The target was an RNA-binding protein from Methanosarcina.

Target sequence: MPIETYLIKVAETATALQVQGILKAVLGSGGRIEMVAGRTIIASLDSSSAEIVRKTQGVALAGGINFRGRKVPKIVKKVSDEKQAGS

Starting antibody Fv, numbered sequentially along each chain: VH: QVQLVQSGAEVKKPGASVKVSCKASGYTFTRHDMHWVRQAPGQGLEWMGYIIPHSGITSYHQNFKDRVTMTRDTSISTAYMELSRLRSDDTAVYYCARLGPGGGSISSLDIWGQGTTVTVSS VL: DIVMSQSPSSLSASVGDRVTITCKSSQSIYDSDLYINLLAWYQQKPGKSPKLLIYWASSLESGVPDRFSGSGSGTDFTLTISSLQPEDFATYYCQQSYSSRTFGQGTKLEIK

Predicted structure:
């Protein structure tokens, strides 16, 4: 029920169809993709949606994260029309 | 059940301003960016920009940057688009449109308001 | 801005026909991080608001009939209606979201 932030790592072997499947799993749950950095996706999901994403083909890891106590790479690209400047 | 309801038609003179409202219902207003698109009579769709409701951050197409202001009031789930220094070629139907789940460039405009006709005549 | 060019500008067809509408972008709209083409198709009937049909060039929006399909990659994209129904006579727009957002000029599909 509660929305939390998840880190989703895409497997190095994931195909384009598998990446699209991961994105559809996030979108179909009502989730939000906050950032993309290479093969890492940061998303807002509830825990049941995160379980579905974790089991999606091409996902190497999906786990909850807490930004307050953790460092995030400063060059993470945001998924937005103009978020190139506002990241 | 998810819908966007816009304010009524406006008739303006050149040089005036118009402010169109867009009231959202049936979804969490702050979780979806709001875009504005216009369509001149007999013409295609023209993207104007968006606002992020939870922060108020905006992005405008360069053709409108100097004349458009997009705002919102989260307490009534309402977005606004104001266009100033109106010209006759600003005559158009103005739409608000919700950005679908996922956000940003990967998402598309999944729910549209009914449109607001703005007529600018000298 | 990325220019989106649709063709044809208009066409006439009969119920049951297969129809193809093309859309070309002035530069690639493929996102290499996500492996998706940032292209959507919208349908607009006279006096009505646009309706989303397809996103990511080929993914069908929920509730859209499966006679609609999209294909293409990079700069060249196609919307196909496999068997026209009376309710499909409308204007169709492509839209890129790779850099800002721009619509194509539209393709008007009329009953013959």
């Amino acid at each position: 029920m509660p929305i939390e932030t998840y880190l989703i790592k895409v497997a190095e072997t994931a195909t384009a169809l598998q990446v699209q499947g991961i994105l559809k799993a996030v979108l179909g749950s009502g989730g939000r993709i906050e950032m993309v950095a290479g093969r890492t996706i940061i998303a807002s999901l509830d825990s049941s949606s995160a379980e579905i994403v974790r089991k999606t083909q091409g996902v190497a890891l999906a786990g909850g994260i807490n930004f307050r106590g953790r460092k995030v790479p400063k060059i993470v690209k945001k998924v937005s029309d103009e978020k190139q400047a506002g990241s | 059940q998810v819908q966007l309801v816009q304010s009524g038609a406006e008739v303006k003179k050149p040089g005036a301003s118009v402010k169109v409202s867009c009231k959202a219902s049936g979804y969490t207003f702050t979780r979806h960016d709001m875009h504005w698109v216009r369509q001149a009579p007999g013409q295609g769709l023209e993207w104007m920009g968006y606002i992020i409701p939870h922060s108020g951050i905006t992005s405008y197409h360069q053709n409108f940057k100097d004349r458009v202001t997009m705002t919102r009031d989260t307490s009534i789930s309402t977005a606004y688009m104001e266009l100033s220094r109106l010209r006759s070629d600003d005559t158009a139907v103005y739409y608000c449109a919700r950005l679908g789940p996922g956000g940003g460039s990967i998402s598309s405009l999944d729910i549209w308001g009914q449109g607001t006709t703005v007529t600018v005549s000298s | 801005d990325i220019v989106m060019s649709q063709s044809p500008s208009s066409l006439s067809a009969s119920v049951g026909d297969r129809v193809t509408i093309t859309c070309k972008s002035s530069q690639s709209i493929y996102d290499s991080d996500l492996y998706i083409n940032l292209l959507a198709w919208y349908q607009q009937k006279p006096g009505k608001s646009p309706k989303l049909l397809i996103y990511w060039a080929s993914s069908l929006e929920s509730g859209v009939p499966d006679r609609f399909s999209g294909s293409g990659s990079g700069t060249d994209f196609t919307l196909t209606i496999s068997s026209l129904q009376p309710e499909d006579f409308a204007t169709y727009y492509c839209q890129q979201s790779y850099s800002s957002r721009t619509f194509g000029q539209g393709t008007k599909l009329e009953i013959k």

All structures were computer models, and effects on binding were predicted from them rather than measured.

## Round 1

Heavy I57H with light W56T gave a large predicted loss against the starting design, the first baseline. Heavy Ile57 had made no consistent contact, whereas light Trp56 in CDR-L2 had rested against target Leu23, Lys24 and Leu27. The mutant could not be placed reliably on the target. Removal of the broad aromatic ring was the likelier cause, although neither mutation was tested alone.

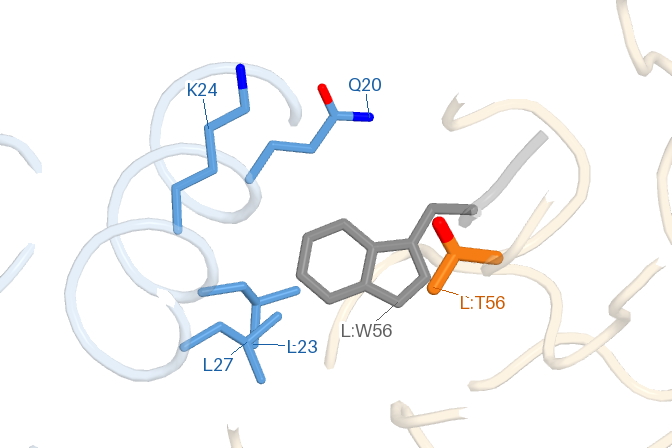
Light W56T beside target Gln20, Leu23, Lys24 and Leu27, with the old side chain in gray, the new one in orange and target residues in blue. The close-ups each come from a single predicted structure, whose polar contacts are dashed; a bond that most other predictions lack is treated as absent in the text.

## Round 2

Heavy S105G produced a predicted gain and became the baseline. The CDR-H3 serine had only grazed target Ser80 and Asp81, and glycine brushed these and Val79. The antibody shifted, bringing heavy Pro101 against target Leu27. Dropping the side chain may have let the loop settle into a better fit.

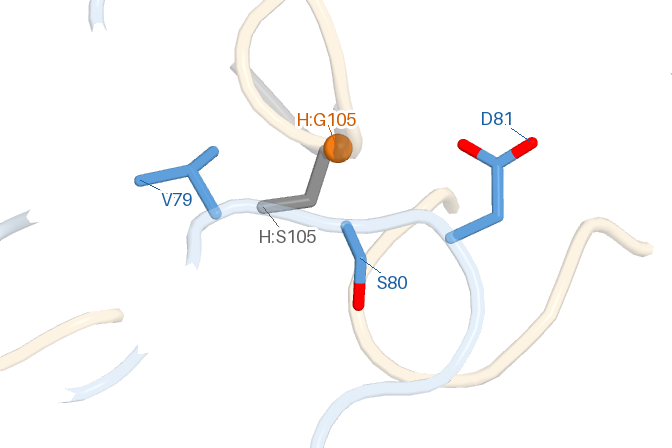
Heavy S105G with target Val79, Ser80 and Asp81.

## Round 3

A predicted loss followed heavy G104L, one position earlier in CDR-H3. Glycine had lain at the edge of target Val79 and Asp81. In an altered pose, leucine made only glancing contact with target Glu34 and Lys78. It found no real packing and may have restricted the loop, so glycine was retained.

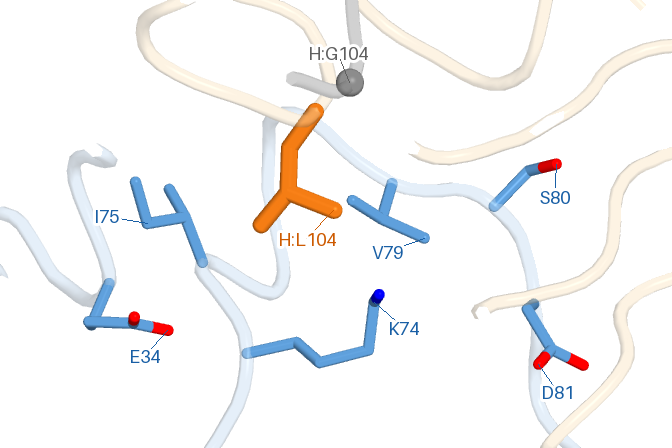
Heavy G104L with target residues including Glu34, Val79 and Asp81.

## Round 4

Light I36L in CDR-L1 caused a large predicted loss and was discarded. Isoleucine had packed against target Gln20 and Leu23, but leucine kept only Gln20. As the antibody moved, the backbone hydrogen bond from light Tyr35 to target Gln20 and the salt bridge from light Arg101 to target Asp81 disappeared. Because the two side chains are isomers, the fit against this helix appeared to depend on where they branch.

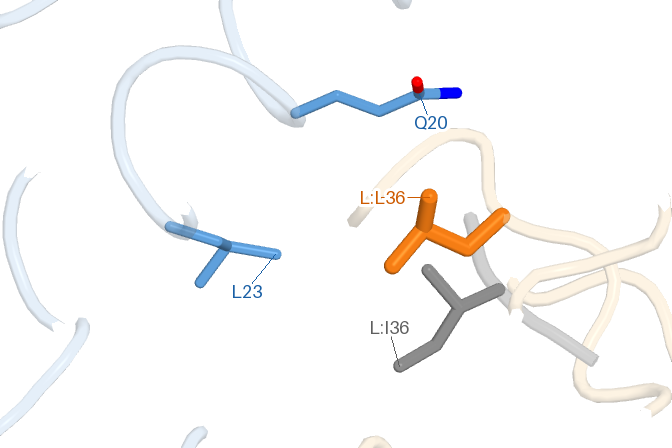
Light I36L beside target Gln20 and Leu23.

## Round 5

Together, light S99N and R101K left predicted binding about the same and were not adopted. In CDR-L3, Ser99 had skimmed target Asp81 and Lys83, and Arg101 had formed a salt bridge with Asp81. Neither replacement held a consistent contact, while heavy Gly102 gained a backbone hydrogen bond with target Leu27. The salt bridge was perhaps dispensable, or its removal was offset.

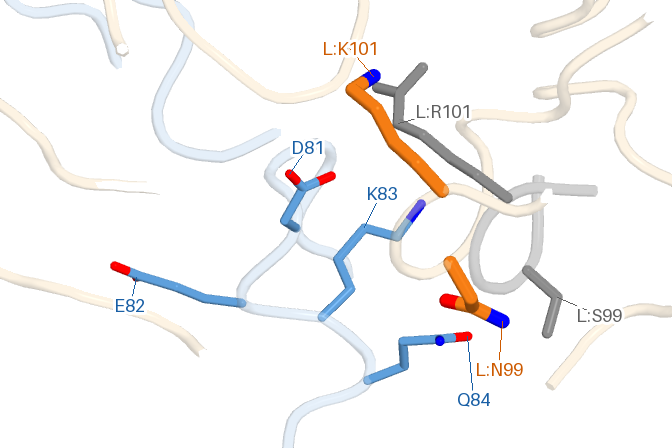
Light S99N and R101K with target Asp81, Glu82, Lys83 and Gln84.

## Round 6

The framework mutation light Y55D led to a large predicted loss, leaving the baseline unchanged. Tyrosine had made only marginal contact with target Lys24, and no reliable binding arrangement emerged for the mutant. So faint a contact did not explain the result; the ring may have supported the neighboring antibody loops.

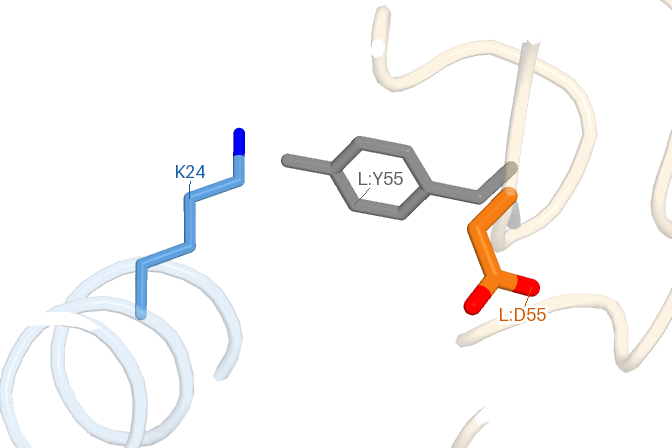
Light Y55D near target Lys24.

## Round 7

Combining heavy P101F with light D33N brought a large predicted loss, and neither was kept. In CDR-H3, phenylalanine lay against target Leu27 as proline had, although the pose changed. Light Asp33 in CDR-L1 had contacted target Val36 and formed a salt bridge with Lys77, and neutral asparagine did neither. The missing charge, the bulkier heavy-chain residue or both could have been responsible.

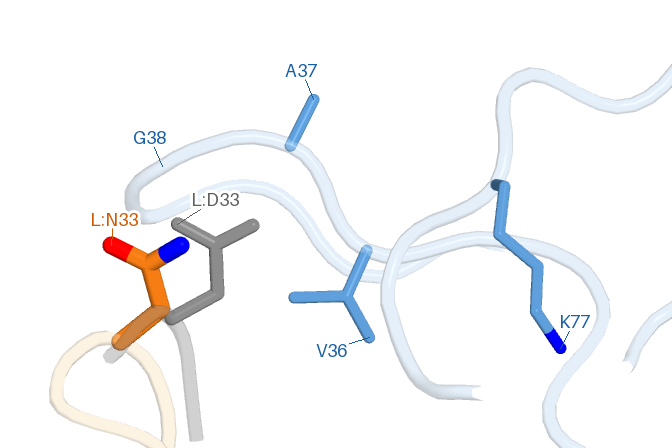
Light D33N with target Val36, Ala37, Gly38 and Lys77.

## Round 8

Light S97M was predicted to be roughly neutral and was not carried forward. The CDR-L3 serine had lightly touched target Ser80 and Asp81. Methionine formed a hydrogen bond to target Ser80 through its backbone, suggesting that the longer, nonpolar side chain itself added little.

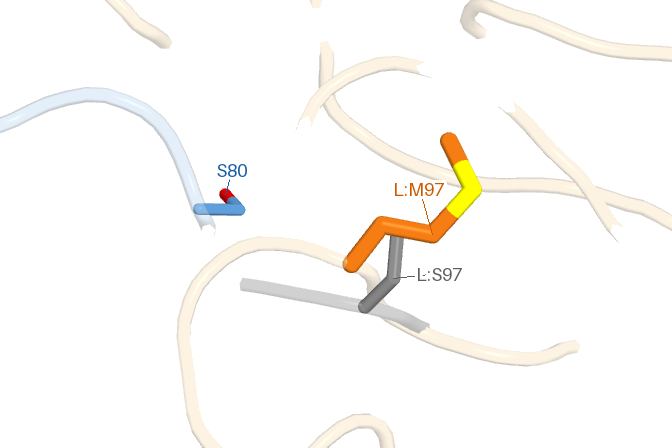
Light S97M beside target Ser80.

## Round 9

With heavy G102V came a large predicted loss, so glycine stayed. This CDR-H3 residue had formed backbone-to-backbone hydrogen bonds with target Gly31 and Ile33, whereas the valine mutant could not be positioned with confidence. Such pairing needs the chains to approach closely, and a branched side chain probably obstructed it or disfavored the required loop shape.

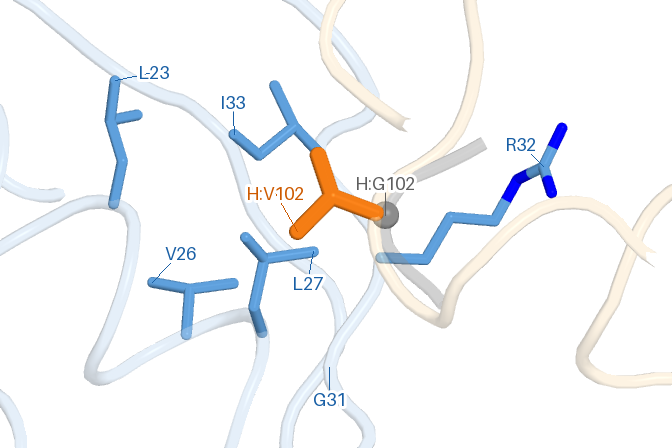
Heavy G102V with target residues including Leu27, Gly31, Arg32 and Ile33.

## Round 10

Light S59D yielded a predicted gain and joined heavy S105G in the baseline. The CDR-L2 serine had scarcely reached target Lys24 in the preceding baseline, whereas aspartate formed a salt bridge with it. Giving this positively charged helix residue an acidic partner was the likely source of the improvement.

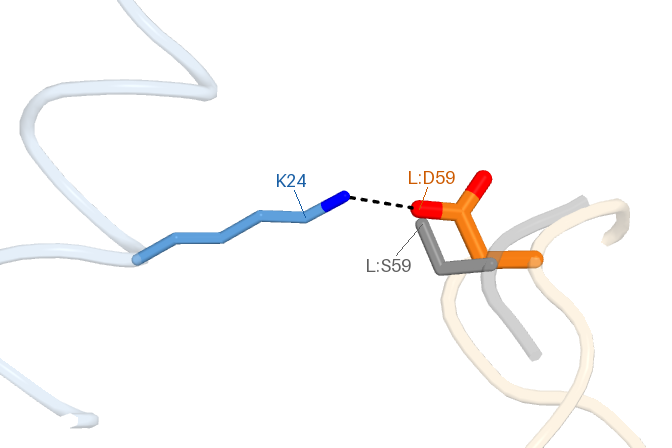
Light S59D beside target Lys24.

## Round 11

Heavy D33E and light D31E together resulted in a predicted loss and were set aside. Heavy Glu33 preserved the CDR-H1 salt bridge with target Arg32, while light position 31 in CDR-L1 exchanged a salt bridge with target Lys83 for a faint contact with Lys77.

Elsewhere, heavy Arg31 lost its salt bridge with target Asp46, and heavy Ile52 left target Arg32. Backbone bonding to target Gly31 passed from heavy Gly103 to Gly102, which also bonded to target Ile33, and light Trp56 gained contact with target Leu27. The longer acids may have nudged the interface out of register, but their effects could not be separated.

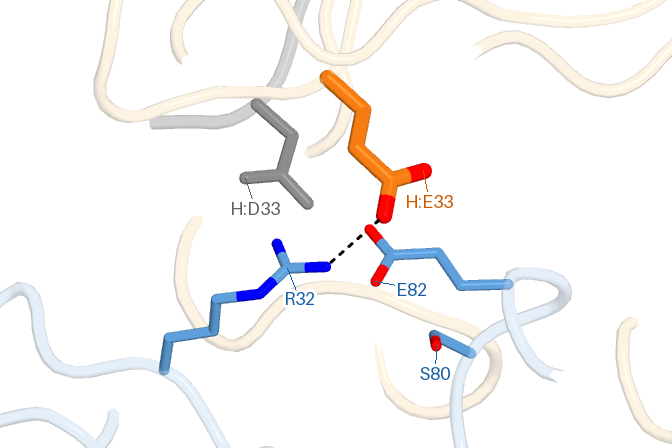
Heavy D33E with target Arg32, Ser80 and Glu82.

## Round 12

The CDR-L1 pair light D33E and L34I incurred a large predicted loss and was dropped. Aspartate had fitted against target Val36 and Gly38, bonding to the Gly38 backbone and pairing with Lys77; glutamate merely brushed them. Isoleucine retained leucine's contacts with target Leu23 and Val36 and added Val79.

The antibody shifted, repeating the heavy-chain rearrangement of round 11 and placing heavy Pro101 against target Gly30. The shorter acid seemed the better fit for the target loop at Gly38, although the altered branching at light position 34 may also have mattered.

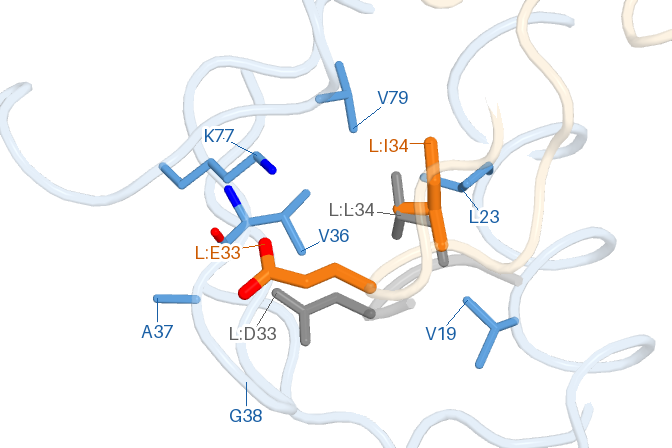
Light D33E and L34I with target residues including Leu23, Val36, Gly38, Lys77 and Val79.

## Round 13

Predicted binding was essentially unchanged by heavy H54Y, and the baseline stood. The CDR-H2 histidine had just reached target Ile3. In a shifted pose, tyrosine packed against Ile3 and hydrogen-bonded to target Glu34 and Ser44. The contacts did not reveal why these additions brought no benefit.

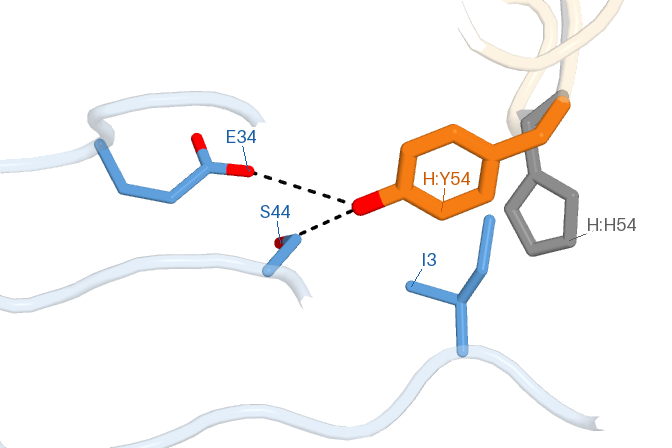
Heavy H54Y with target Ile3, Glu34 and Ser44.

## Round 14

Light L34V alone gave a large predicted loss and was rejected. Valine still contacted target Leu23 and Val36, but the antibody moved. Heavy Arg31 traded its salt bridge with target Asp46 for a hydrogen bond to the Gly30 backbone, and heavy Ile52 and Gly103 lost their links to target Arg32 and Gly31, respectively. Taken with round 12, this suggested that the hydrophobic patch suited leucine better than side chains branching next to the backbone.

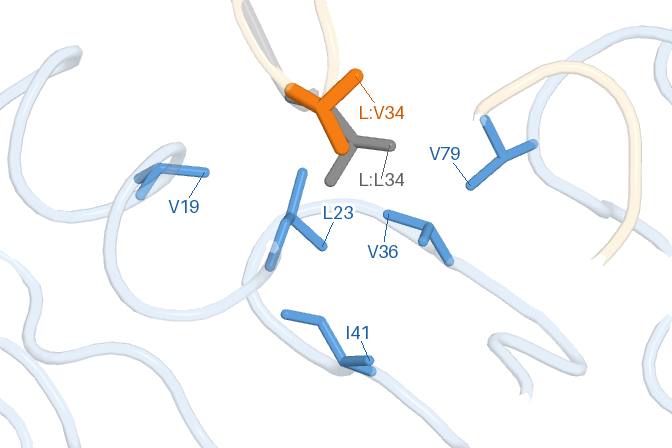
Light L34V with target Val19, Leu23, Val36, Ile41 and Val79.

## Round 15

For heavy G103E, the predicted loss was large, and glycine was kept. In the baseline, this CDR-H3 residue had hydrogen-bonded, backbone to backbone, with target Gly31 and Ile33. The mutant yielded no dependable pose. As at heavy position 102, the close approach probably left little room for a side chain.

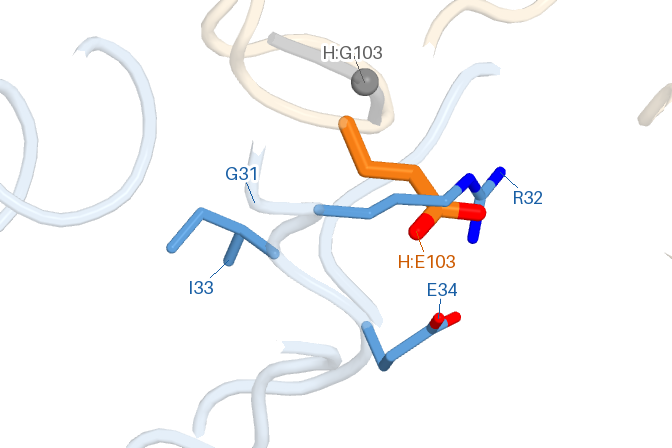
Heavy G103E, laid onto the earlier design's pose, with target Gly31, Arg32, Ile33 and Glu34.

## Round 16

Pairing heavy G104E with light D31E produced a predicted loss, so the baseline remained. Heavy Gly104 had grazed target Arg32, Ile33 and Val79, and glutamate grazed only Val79. Light position 31 again gave up its salt bridge with target Lys83 for a slight touch on Lys77.

The pose changed, with the same heavy-chain rearrangement as in round 11, and light Leu34 gained contact with target Ile41. A preference for glycine at heavy position 104 would agree with round 3, although this pair did not isolate it.

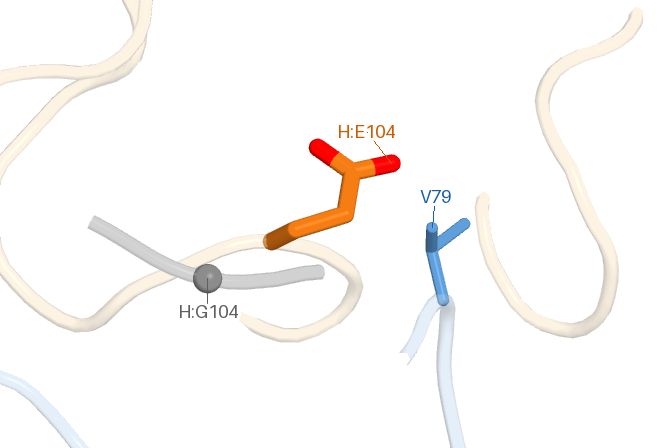
Heavy G104E near target Val79, with the old binder laid onto the new pose.

## Round 17

Heavy Y50N with light D31E delivered a predicted gain, and both entered the baseline. In CDR-H2, Tyr50 had rested against target Asp81, whereas the smaller asparagine hydrogen-bonded to target Glu82. This time light Glu31 packed against target Lys77 and formed a salt bridge with it, replacing aspartate's bridge to Lys83. Light Leu34 also reached target Ile41, although heavy Asp33 came near the like-charged target Asp81.

Light D31E had accompanied predicted losses in rounds 11 and 16, so its effect may have depended on its partner. Neither mutation could be credited alone.

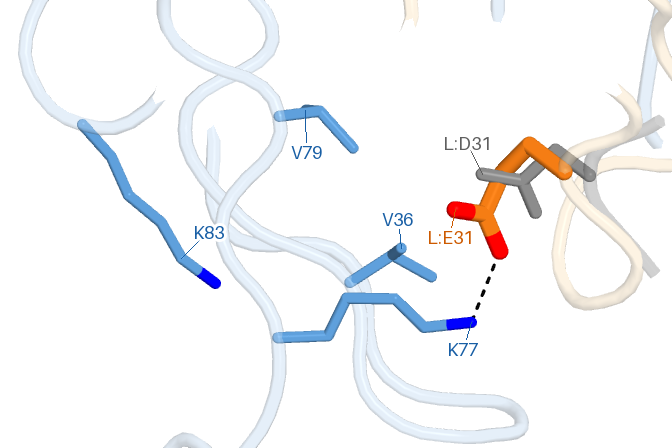
Light D31E with target Val36, Lys77, Val79 and Lys83.

## Round 18

A large predicted loss resulted from light Y55K, which was not retained. Lysine lacked even tyrosine's faint contact with target Lys24. In the shifted complex, heavy Arg31, Ile52 and His54 lost their packing against target Asp46, Arg32 and Ile3, respectively, while heavy Gly102 gained backbone bonds with target Gly31 and Ile33. Since both an acid and a base had fared poorly here, the framework ring plausibly had a structural role.

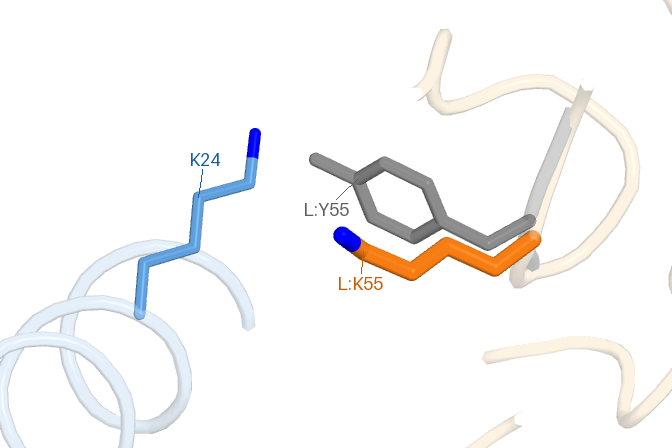
Light Y55K near target Lys24.

## Final design and target preferences

The best design was the baseline from round 17, carrying heavy Y50N and S105G and light D31E and S59D. It showed a large predicted gain over the start, and its interface was modelled with moderate confidence.

Final sequence: VH: QVQLVQSGAEVKKPGASVKVSCKASGYTFTRHDMHWVRQAPGQGLEWMGNIIPHSGITSYHQNFKDRVTMTRDTSISTAYMELSRLRSDDTAVYYCARLGPGGGGISSLDIWGQGTTVTVSS VL: DIVMSQSPSSLSASVGDRVTITCKSSQSIYESDLYINLLAWYQQKPGKSPKLLIYWASDLESGVPDRFSGSGSGTDFTLTISSLQPEDFATYYCQQSYSSRTFGQGTKLEIK

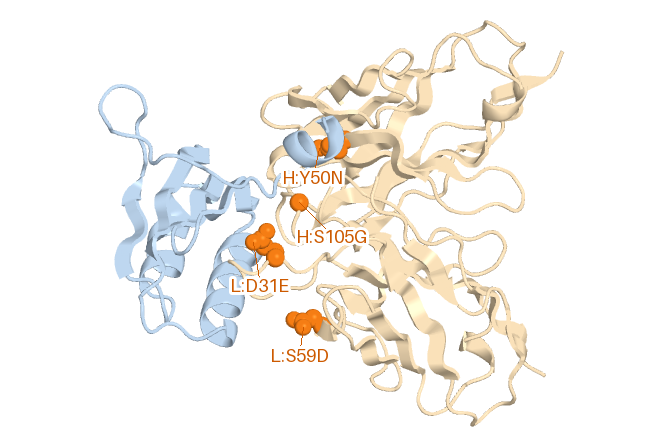
The whole final complex, with the target in pale blue, the binder in pale orange and side chains that differ from the start as orange spheres.

The predictions favored precisely shaped hydrophobic residues along the target helix from Ala16 to Leu27 and the adjoining strands. Light Leu34, Tyr35, Ile36 and Trp56 and heavy Pro101 and Ile106 supplied this packing. They also favored glycines at heavy positions 102 to 105, where Gly102, Gly103 and Gly105 finally paired with the backbone of target Leu27, Gly31 and Val79, respectively.

Around this core, the models preferred complementary charges: light Asp59 for target Lys24, light Glu31 and Asp33 for target Lys77, heavy Asp33 for target Arg32, and heavy Arg31 for target Asp46. Heavy Asn50 offered target Glu82 a polar partner, while the bridge from light Arg101 to target Asp81 seemed less important.

The predictions argued against bulky replacements for the CDR-H3 glycines, charges in place of light Tyr55, and even conservative swaps at light Leu34 or Ile36. Replacing light Trp56 or Asp33 also looked unfavorable, although that evidence came only from paired mutations.